Shaping a nanobody against a DNA repair methyltransferase

Our target is methylated-DNA--[protein]-cysteine S-methyltransferase from a Candidatus Acetothermia bacterium: MPTEGAPILEILRRELNEYFLGQRADFTVPLSLSGPPFFLRVWEELRRIPYGERITYGELASSMGRPGAARAVGQALARNPLPILIPCHRVVGKHGLGGFGPGLHWKKRLLELEQTYREKFSPR

Our starting binder is this nanobody, numbered sequentially along its chain: DVQLVESGGGLVQPGGSLRLSCAASESISDIYVLAWYRQGPGEQRELVAVILGDDVAAYADSVKGRFTISRDNAKNMVYLLMSNLRPEDTAVYYCNRGDKSPWGQGTQVTVSS

The site on the target combines helical residues, including Leu9, Arg13, Leu16, Asn17, Phe20, Trp106 and Arg109, with loops carrying Pro83, Ile84, Phe100 and Pro102. The nanobody approaches with all three CDR loops and part of its framework. Every structure and binding effect here is computed, not measured. We compare each mutant with the baseline, the best design so far.

The Asp30→Tyr + Gly98→Arg mutant should bind far less avidly than the starting design. In CDR1, Asp30 forms a salt bridge with target Arg109, while in CDR3 the Gly98 backbone hydrogen-bonds to target Arg13. The mutant has no reliable modelled pose, perhaps because it removes a negative charge beside one arginine and adds a positive charge beside the other.

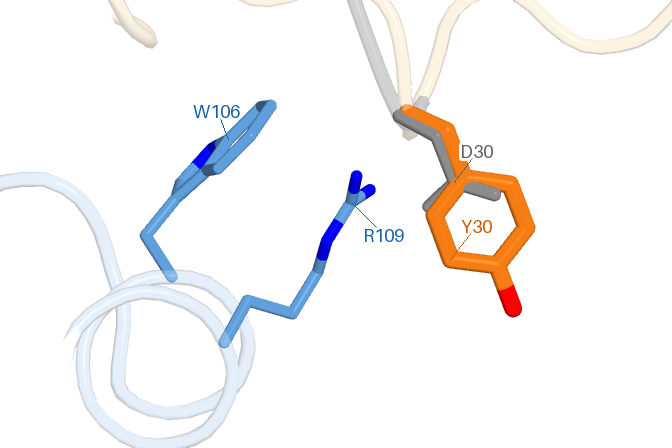
Asp30→Tyr laid onto the baseline pose near target Trp106 and Arg109, with the old side chain gray, the new one orange and the target blue. These views use one predicted model apiece and draw its polar contacts as dashes; the text follows the consensus of the predictions, so the two can differ.

If Gly53→Leu + Ser101→Gly is introduced, binding is predicted to improve. Gly53 in CDR2 only grazes target Trp106, whereas leucine nestles among target Ile84, Phe100, Pro102 and Trp106. Binder position 101 makes no lasting contact either way, so filling that hydrophobic pocket is the likelier explanation. Both edits join the baseline.

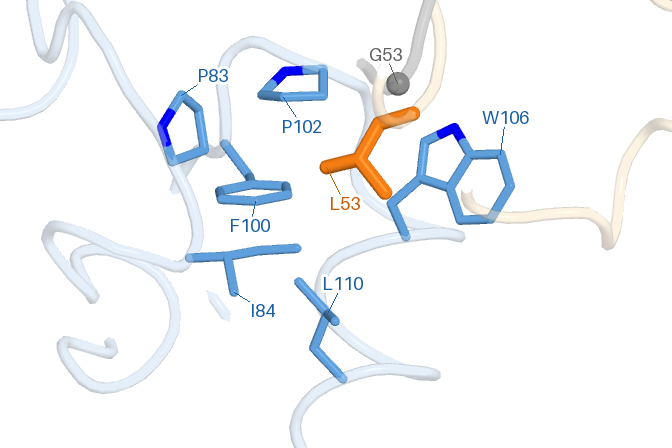
Gly53→Leu among target Ile84, Phe100, Pro102 and Trp106.

After Leu53→Gly + Asp99→Gly, the predicted affinity is much lower, and the model cannot place the binder with confidence. Asp99 in CDR3 only brushes target Arg13, so we might suspect the emptied pocket, although the starting design did dock with glycine at 53.

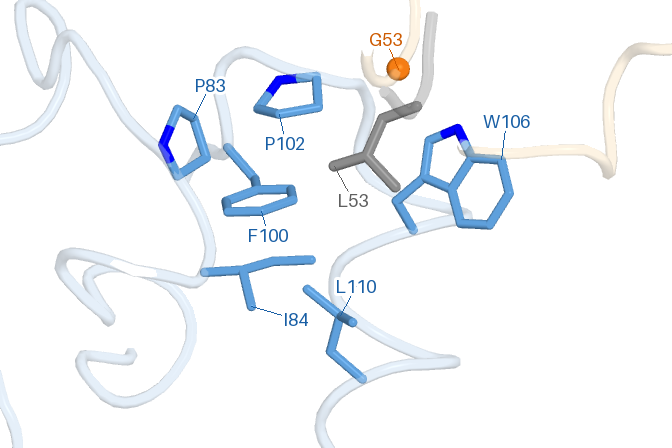
Leu53→Gly beside target Ile84, Phe100, Pro102 and Trp106.

Predicted binding by the Asp54→Tyr + Ala58→Tyr mutant trails that of the baseline. Both CDR2 tyrosines find partners: Tyr54 lies against target Pro102 and Trp106, and Tyr58 against target Leu12, Leu16 and Leu82. But the hydrogen bond from Asp54 to Trp106 disappears, and binder Leu53 loses target Ile84 and Phe100. The added bulk may shift the loop out of its seat.

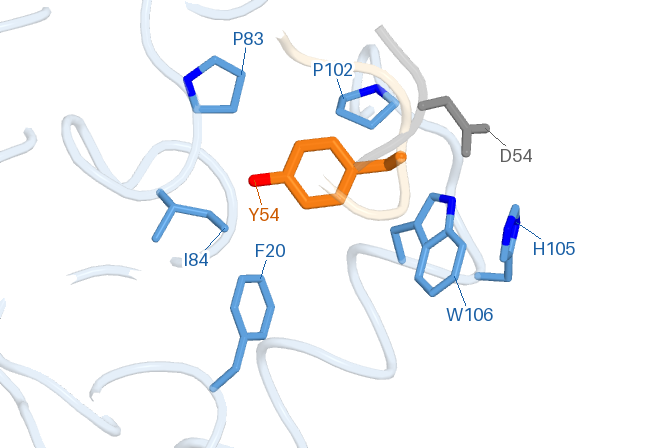
Asp54→Tyr near target Pro102, His105 and Trp106.

Engineered into the baseline, Leu52→Gly + Asp54→Thr + Tyr59→Phe is expected to loosen binding sharply. No trustworthy pose emerges. In the baseline, Leu52 covers target Leu16, Phe20 and Ile84, and Asp54 hydrogen-bonds to target Trp106, while Tyr59 hardly reaches target Leu9. Stripping a hydrophobic side chain and changing a polar partner together probably costs CDR2 its grip.

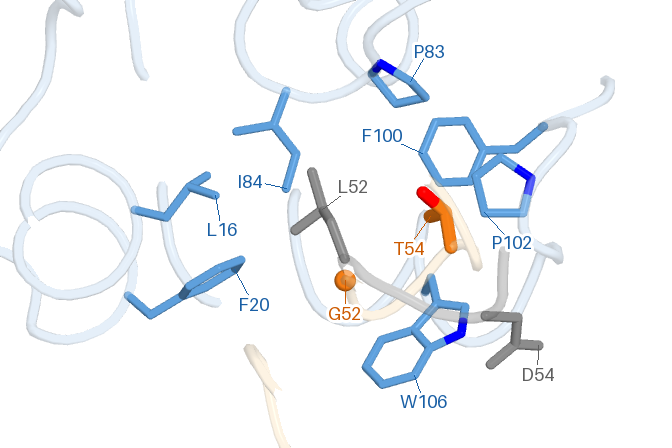
Leu52→Gly and Asp54→Thr laid onto the baseline pose near target Leu16, Phe20, Ile84 and Trp106.

With Asp54→Tyr + Ala57→Ile in place, the binder is predicted to underperform the baseline badly, and its placement is uncertain. Tyrosine again replaces the aspartate that bonds to target Trp106. Binder Ala57 has no regular target contact, so any effect of isoleucine there may come through the shape of CDR2.

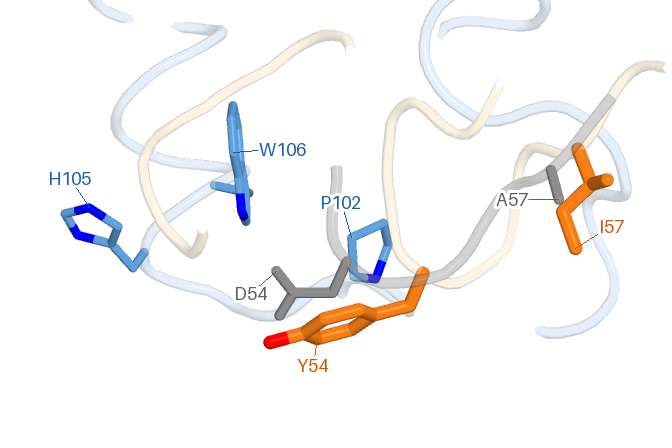
Asp54→Tyr and Ala57→Ile, with target Pro102, His105 and Trp106.

The Asp30→Asn + Ala35→Arg mutant should bind much less avidly than the baseline. Asparagine has roughly the shape of aspartate but lacks the charge for a salt bridge to target Arg109. Arginine, meanwhile, puts a long, charged side chain where Ala35 makes no sustained target contact. Without a dependable pose, either edit could be responsible.

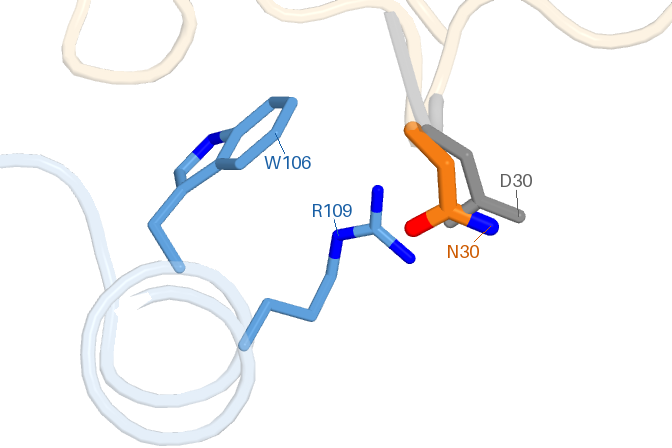
Asp30→Asn laid onto the baseline pose near target Trp106 and Arg109.

If Leu53→Thr + Asp54→Asn is introduced, predicted binding weakens greatly, and the model settles on no convincing complex. Threonine is shorter and more polar than the leucine that fills the target's hydrophobic pocket. Asparagine can still form hydrogen bonds, but may be a poorer acceptor than aspartate for target Trp106.

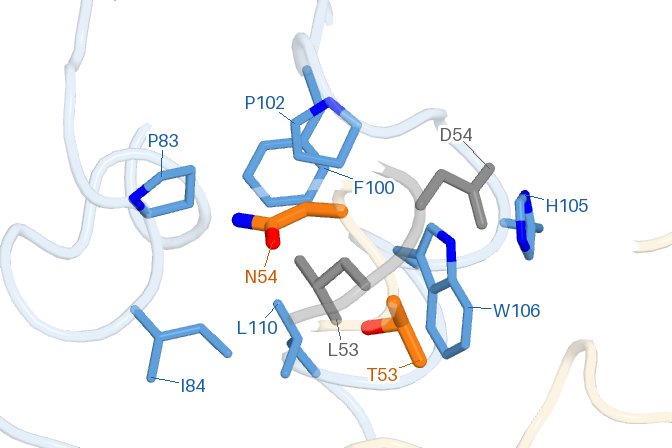
Leu53→Thr and Asp54→Asn laid onto the baseline pose near target Ile84, Phe100, Pro102 and Trp106.

After Asp30→Asn + Leu53→Asp + Asp99→Thr, the computed affinity is far lower, again without a credible pose. The mutant gives up the charge facing target Arg109 and places a carboxylate where leucine meets target Ile84 and Phe100. Burying an unpaired charge is usually costly, and both changes look more serious than losing Asp99's faint touch on target Arg13.

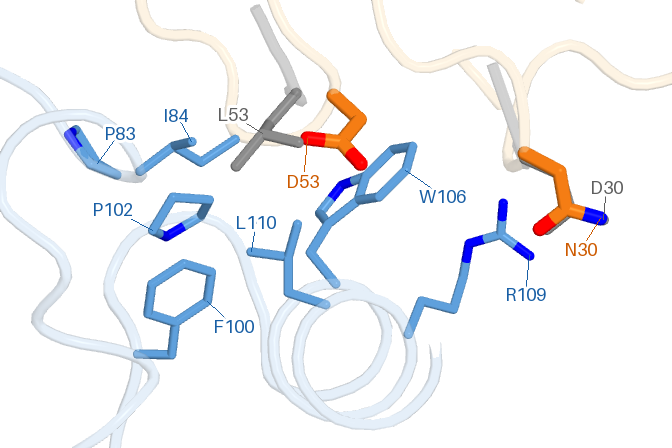
Leu53→Asp and Asp30→Asn laid onto the baseline pose near target Ile84, Phe100, Trp106 and Arg109.

Predicted binding by the Leu52→Ile + Asp55→Ser mutant surpasses that of the baseline. In CDR2, Ile52 keeps target Leu16 but lets go of Phe20 and Ile84, and Ser55 loses the aspartate's marginal contact with target Pro102. The contacts do not explain this gain. We carry both edits forward.

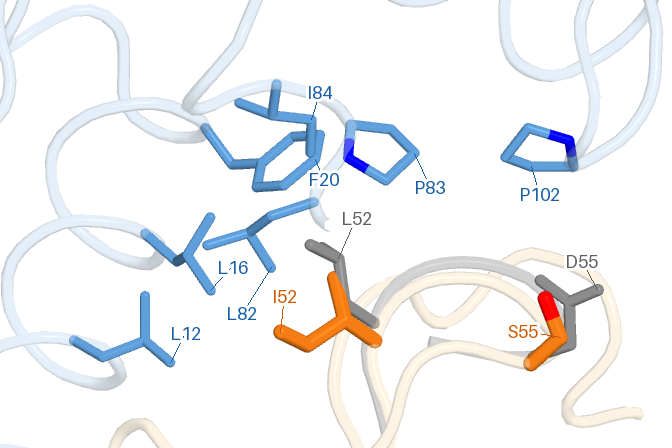
Leu52→Ile and Asp55→Ser near target Leu16, Phe20, Ile84 and Pro102.

Engineered into this baseline, Tyr32→Asp + Leu53→Gly is predicted to loosen binding severely. In CDR1, Asp32 keeps the tyrosine's contacts with target Phe20 and Trp106 and adds a salt bridge to target Arg109. Gly53, however, leaves the pocket empty, and binder Val33 slips off target Leu16. An extra ion pair apparently cannot repay that lost hydrophobic contact.

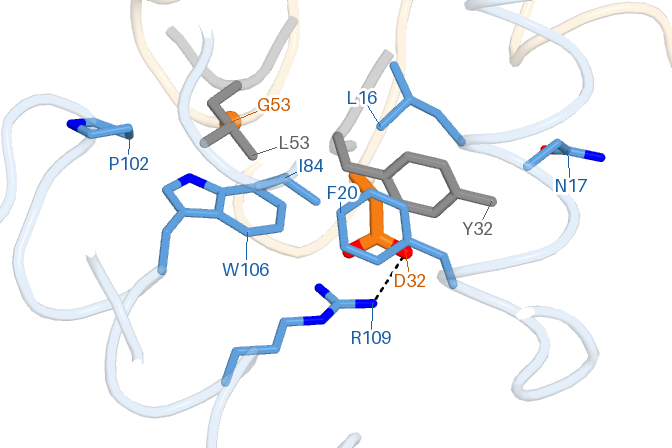
Tyr32→Asp and Leu53→Gly near target Phe20, Ile84, Trp106 and Arg109.

With Tyr32→Phe + Asp54→Gly in place, the binder underperforms the baseline in the prediction. Phe32 still rests against target Phe20 and Trp106 and also reaches Arg109, but Gly54 gives up the hydrogen bond to Trp106. Farther off, binder Val33 loses target Leu16, and framework Tyr37 loses its hydrogen bond to target Arg13. Keeping an aromatic ring at 32 does not seem enough to hold this interface unchanged.

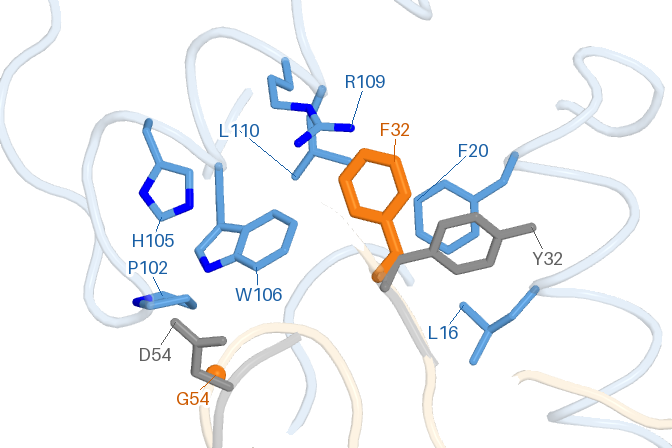
Tyr32→Phe and Asp54→Gly near target Phe20, Pro102, Trp106 and Arg109.

The Leu53→Val + Tyr59→Ser mutant should bind far less avidly than the baseline. Valine retains target Ile84, Pro102 and Trp106 but falls short of Phe100, while binder position 59 stays only just in touch with target Leu9. Binder Asp99 gains a salt bridge to target Arg13, yet Val33 and Tyr37 again lose their target partners. The pocket may need reach as well as hydrophobicity.

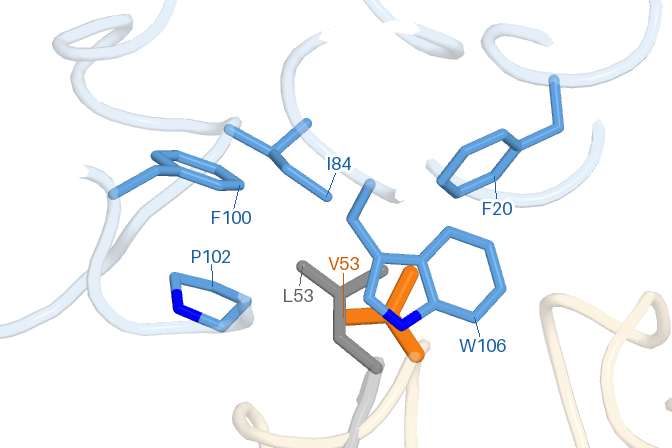
Leu53→Val beside target Ile84, Phe100, Pro102 and Trp106.

If Val33→Leu + Arg97→Ser + Asp99→Gly is introduced, binding is expected to improve. In CDR1, the longer Leu33 keeps target Leu16 and extends to Arg13, and its neighbour Tyr32 now lies against target Asn17. Neither new CDR3 residue holds the target, and their predecessors did little there. Closer packing against the helix is a plausible cause, though the edits are not separated. All three enter the baseline.

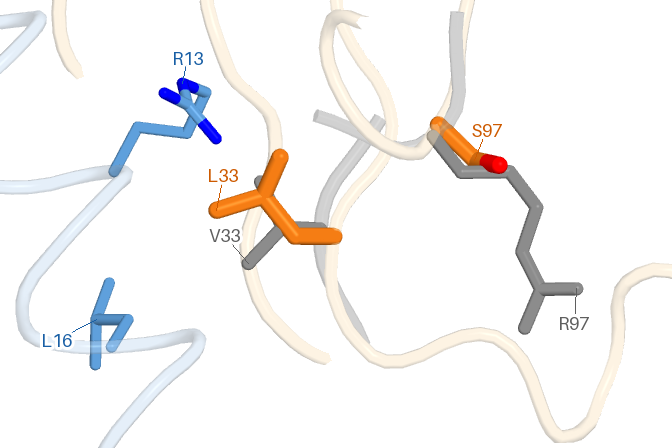
Val33→Leu and Arg97→Ser, with target Arg13 and Leu16.

After Asp30→Gly + Ile31→Leu + Asp54→Pro, the predicted affinity is lower. Gly30 offers target Arg109 a backbone hydrogen bond in place of the salt bridge, and position 31 remains peripheral. In this baseline, Asp54 hydrogen-bonds both to target Trp106 and, backbone to backbone, to target Pro102. Proline, which lacks a carboxylate and a backbone NH, still touches Pro102 but makes neither bond. Binder Leu53 also loses target Phe100.

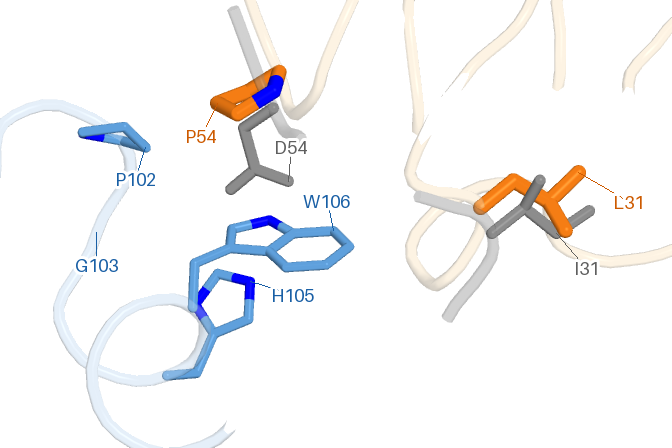
Asp54→Pro and Ile31→Leu near target Pro102, His105 and Trp106.

Modelled binding by the Leu33→Tyr + Ile52→Val + Leu53→Pro mutant trails far behind that of the baseline, with no clear docking arrangement. Three hydrophobic contact residues change at once. Tyrosine may crowd target Arg13 and Leu16, valine has less reach toward Leu16, and proline may both underfill the pocket and distort CDR2.

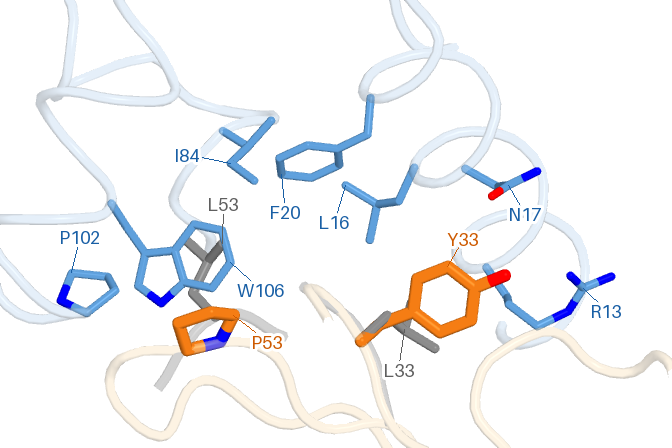
Leu53→Pro and Leu33→Tyr laid onto the baseline pose near target Arg13, Leu16, Ile84 and Trp106.

Engineered into the baseline, Leu33→Val + Leu53→Gly loosens predicted binding greatly. Both positions return to their starting residues. Val33 keeps target Leu16 and trades Arg13 for Phe20, Gly53 merely skims target Trp106, and binder Tyr32 loses its hydrogen bond and packing with target Asn17. This supports the idea that the two leucines contribute to the earlier gains.

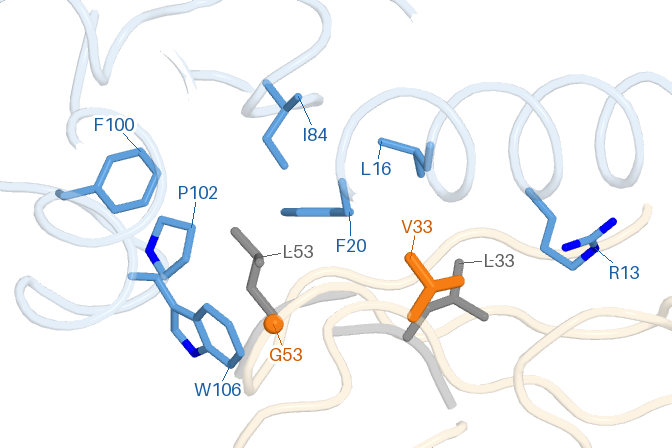
Leu53→Gly and Leu33→Val near target Arg13, Leu16, Phe100 and Trp106.

With Asp30→Ala + Leu53→Tyr in place, the binder is predicted to fall well short of the baseline. Ala30 cannot form the salt bridge to target Arg109. Tyr53 keeps target Ile84, Pro102 and Trp106 and reaches Leu110, but misses Phe100, and binder Tyr32 parts from target Asn17. A larger side chain need not fit better, although the lost charge could also account for the drop.

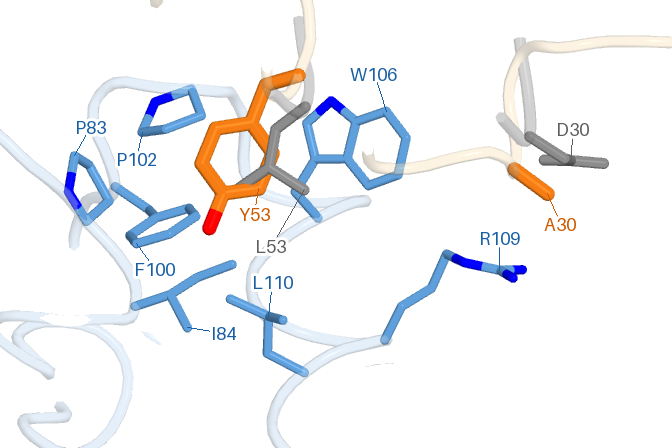
Leu53→Tyr and Asp30→Ala near target Phe100, Trp106, Arg109 and Leu110.

The best design therefore carries Val33→Leu + Leu52→Ile + Gly53→Leu + Asp55→Ser + Arg97→Ser + Asp99→Gly + Ser101→Gly. It is predicted to bind far better than the start, with a confidently modelled interface: DVQLVESGGGLVQPGGSLRLSCAASESISDIYLLAWYRQGPGEQRELVAVIILDSVAAYADSVKGRFTISRDNAKNMVYLLMSNLRPEDTAVYYCNSGGKGPWGQGTQVTVSS

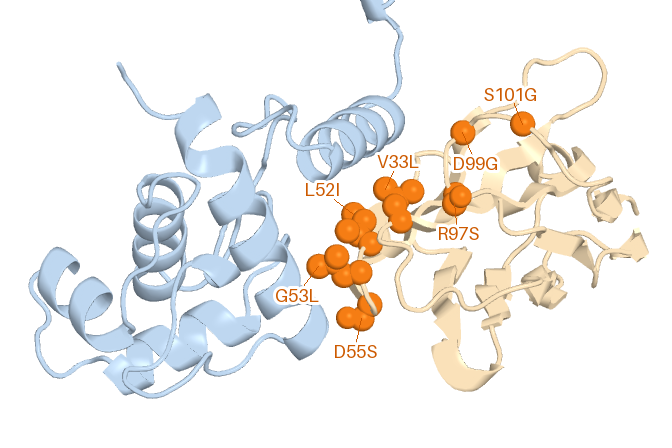
The final complex, with the target pale blue, the binder pale orange and side chains that differ from the start as orange spheres.

So what does this target want? Every mutant combines edits, so we are reading patterns. The predictions favor leucine at binder position 53, spanning target Ile84, Phe100, Pro102 and Trp106. Along the helix bearing target Arg13 and Leu16, they favor leucine at 33 and isoleucine at 52, with Tyr32 meeting target Asn17 and Phe20 as well as Trp106. Binder Leu47, Val50, Val56 and the Gly98 backbone complete the interface, though their individual importance is not established.

Around that hydrophobic core, the predictions favor two aspartates: Asp30 paired with target Arg109, and Asp54 hydrogen-bonded to target Trp106 and the Pro102 backbone. Every mutant replacing either is predicted to bind worse. Binder positions 55, 97, 99 and 101 can be small and make no lasting contact. The predictions argue against removing those aspartates, against shorter, polar or aromatic replacements for Leu53, and against gaining new contacts at the expense of the pocket.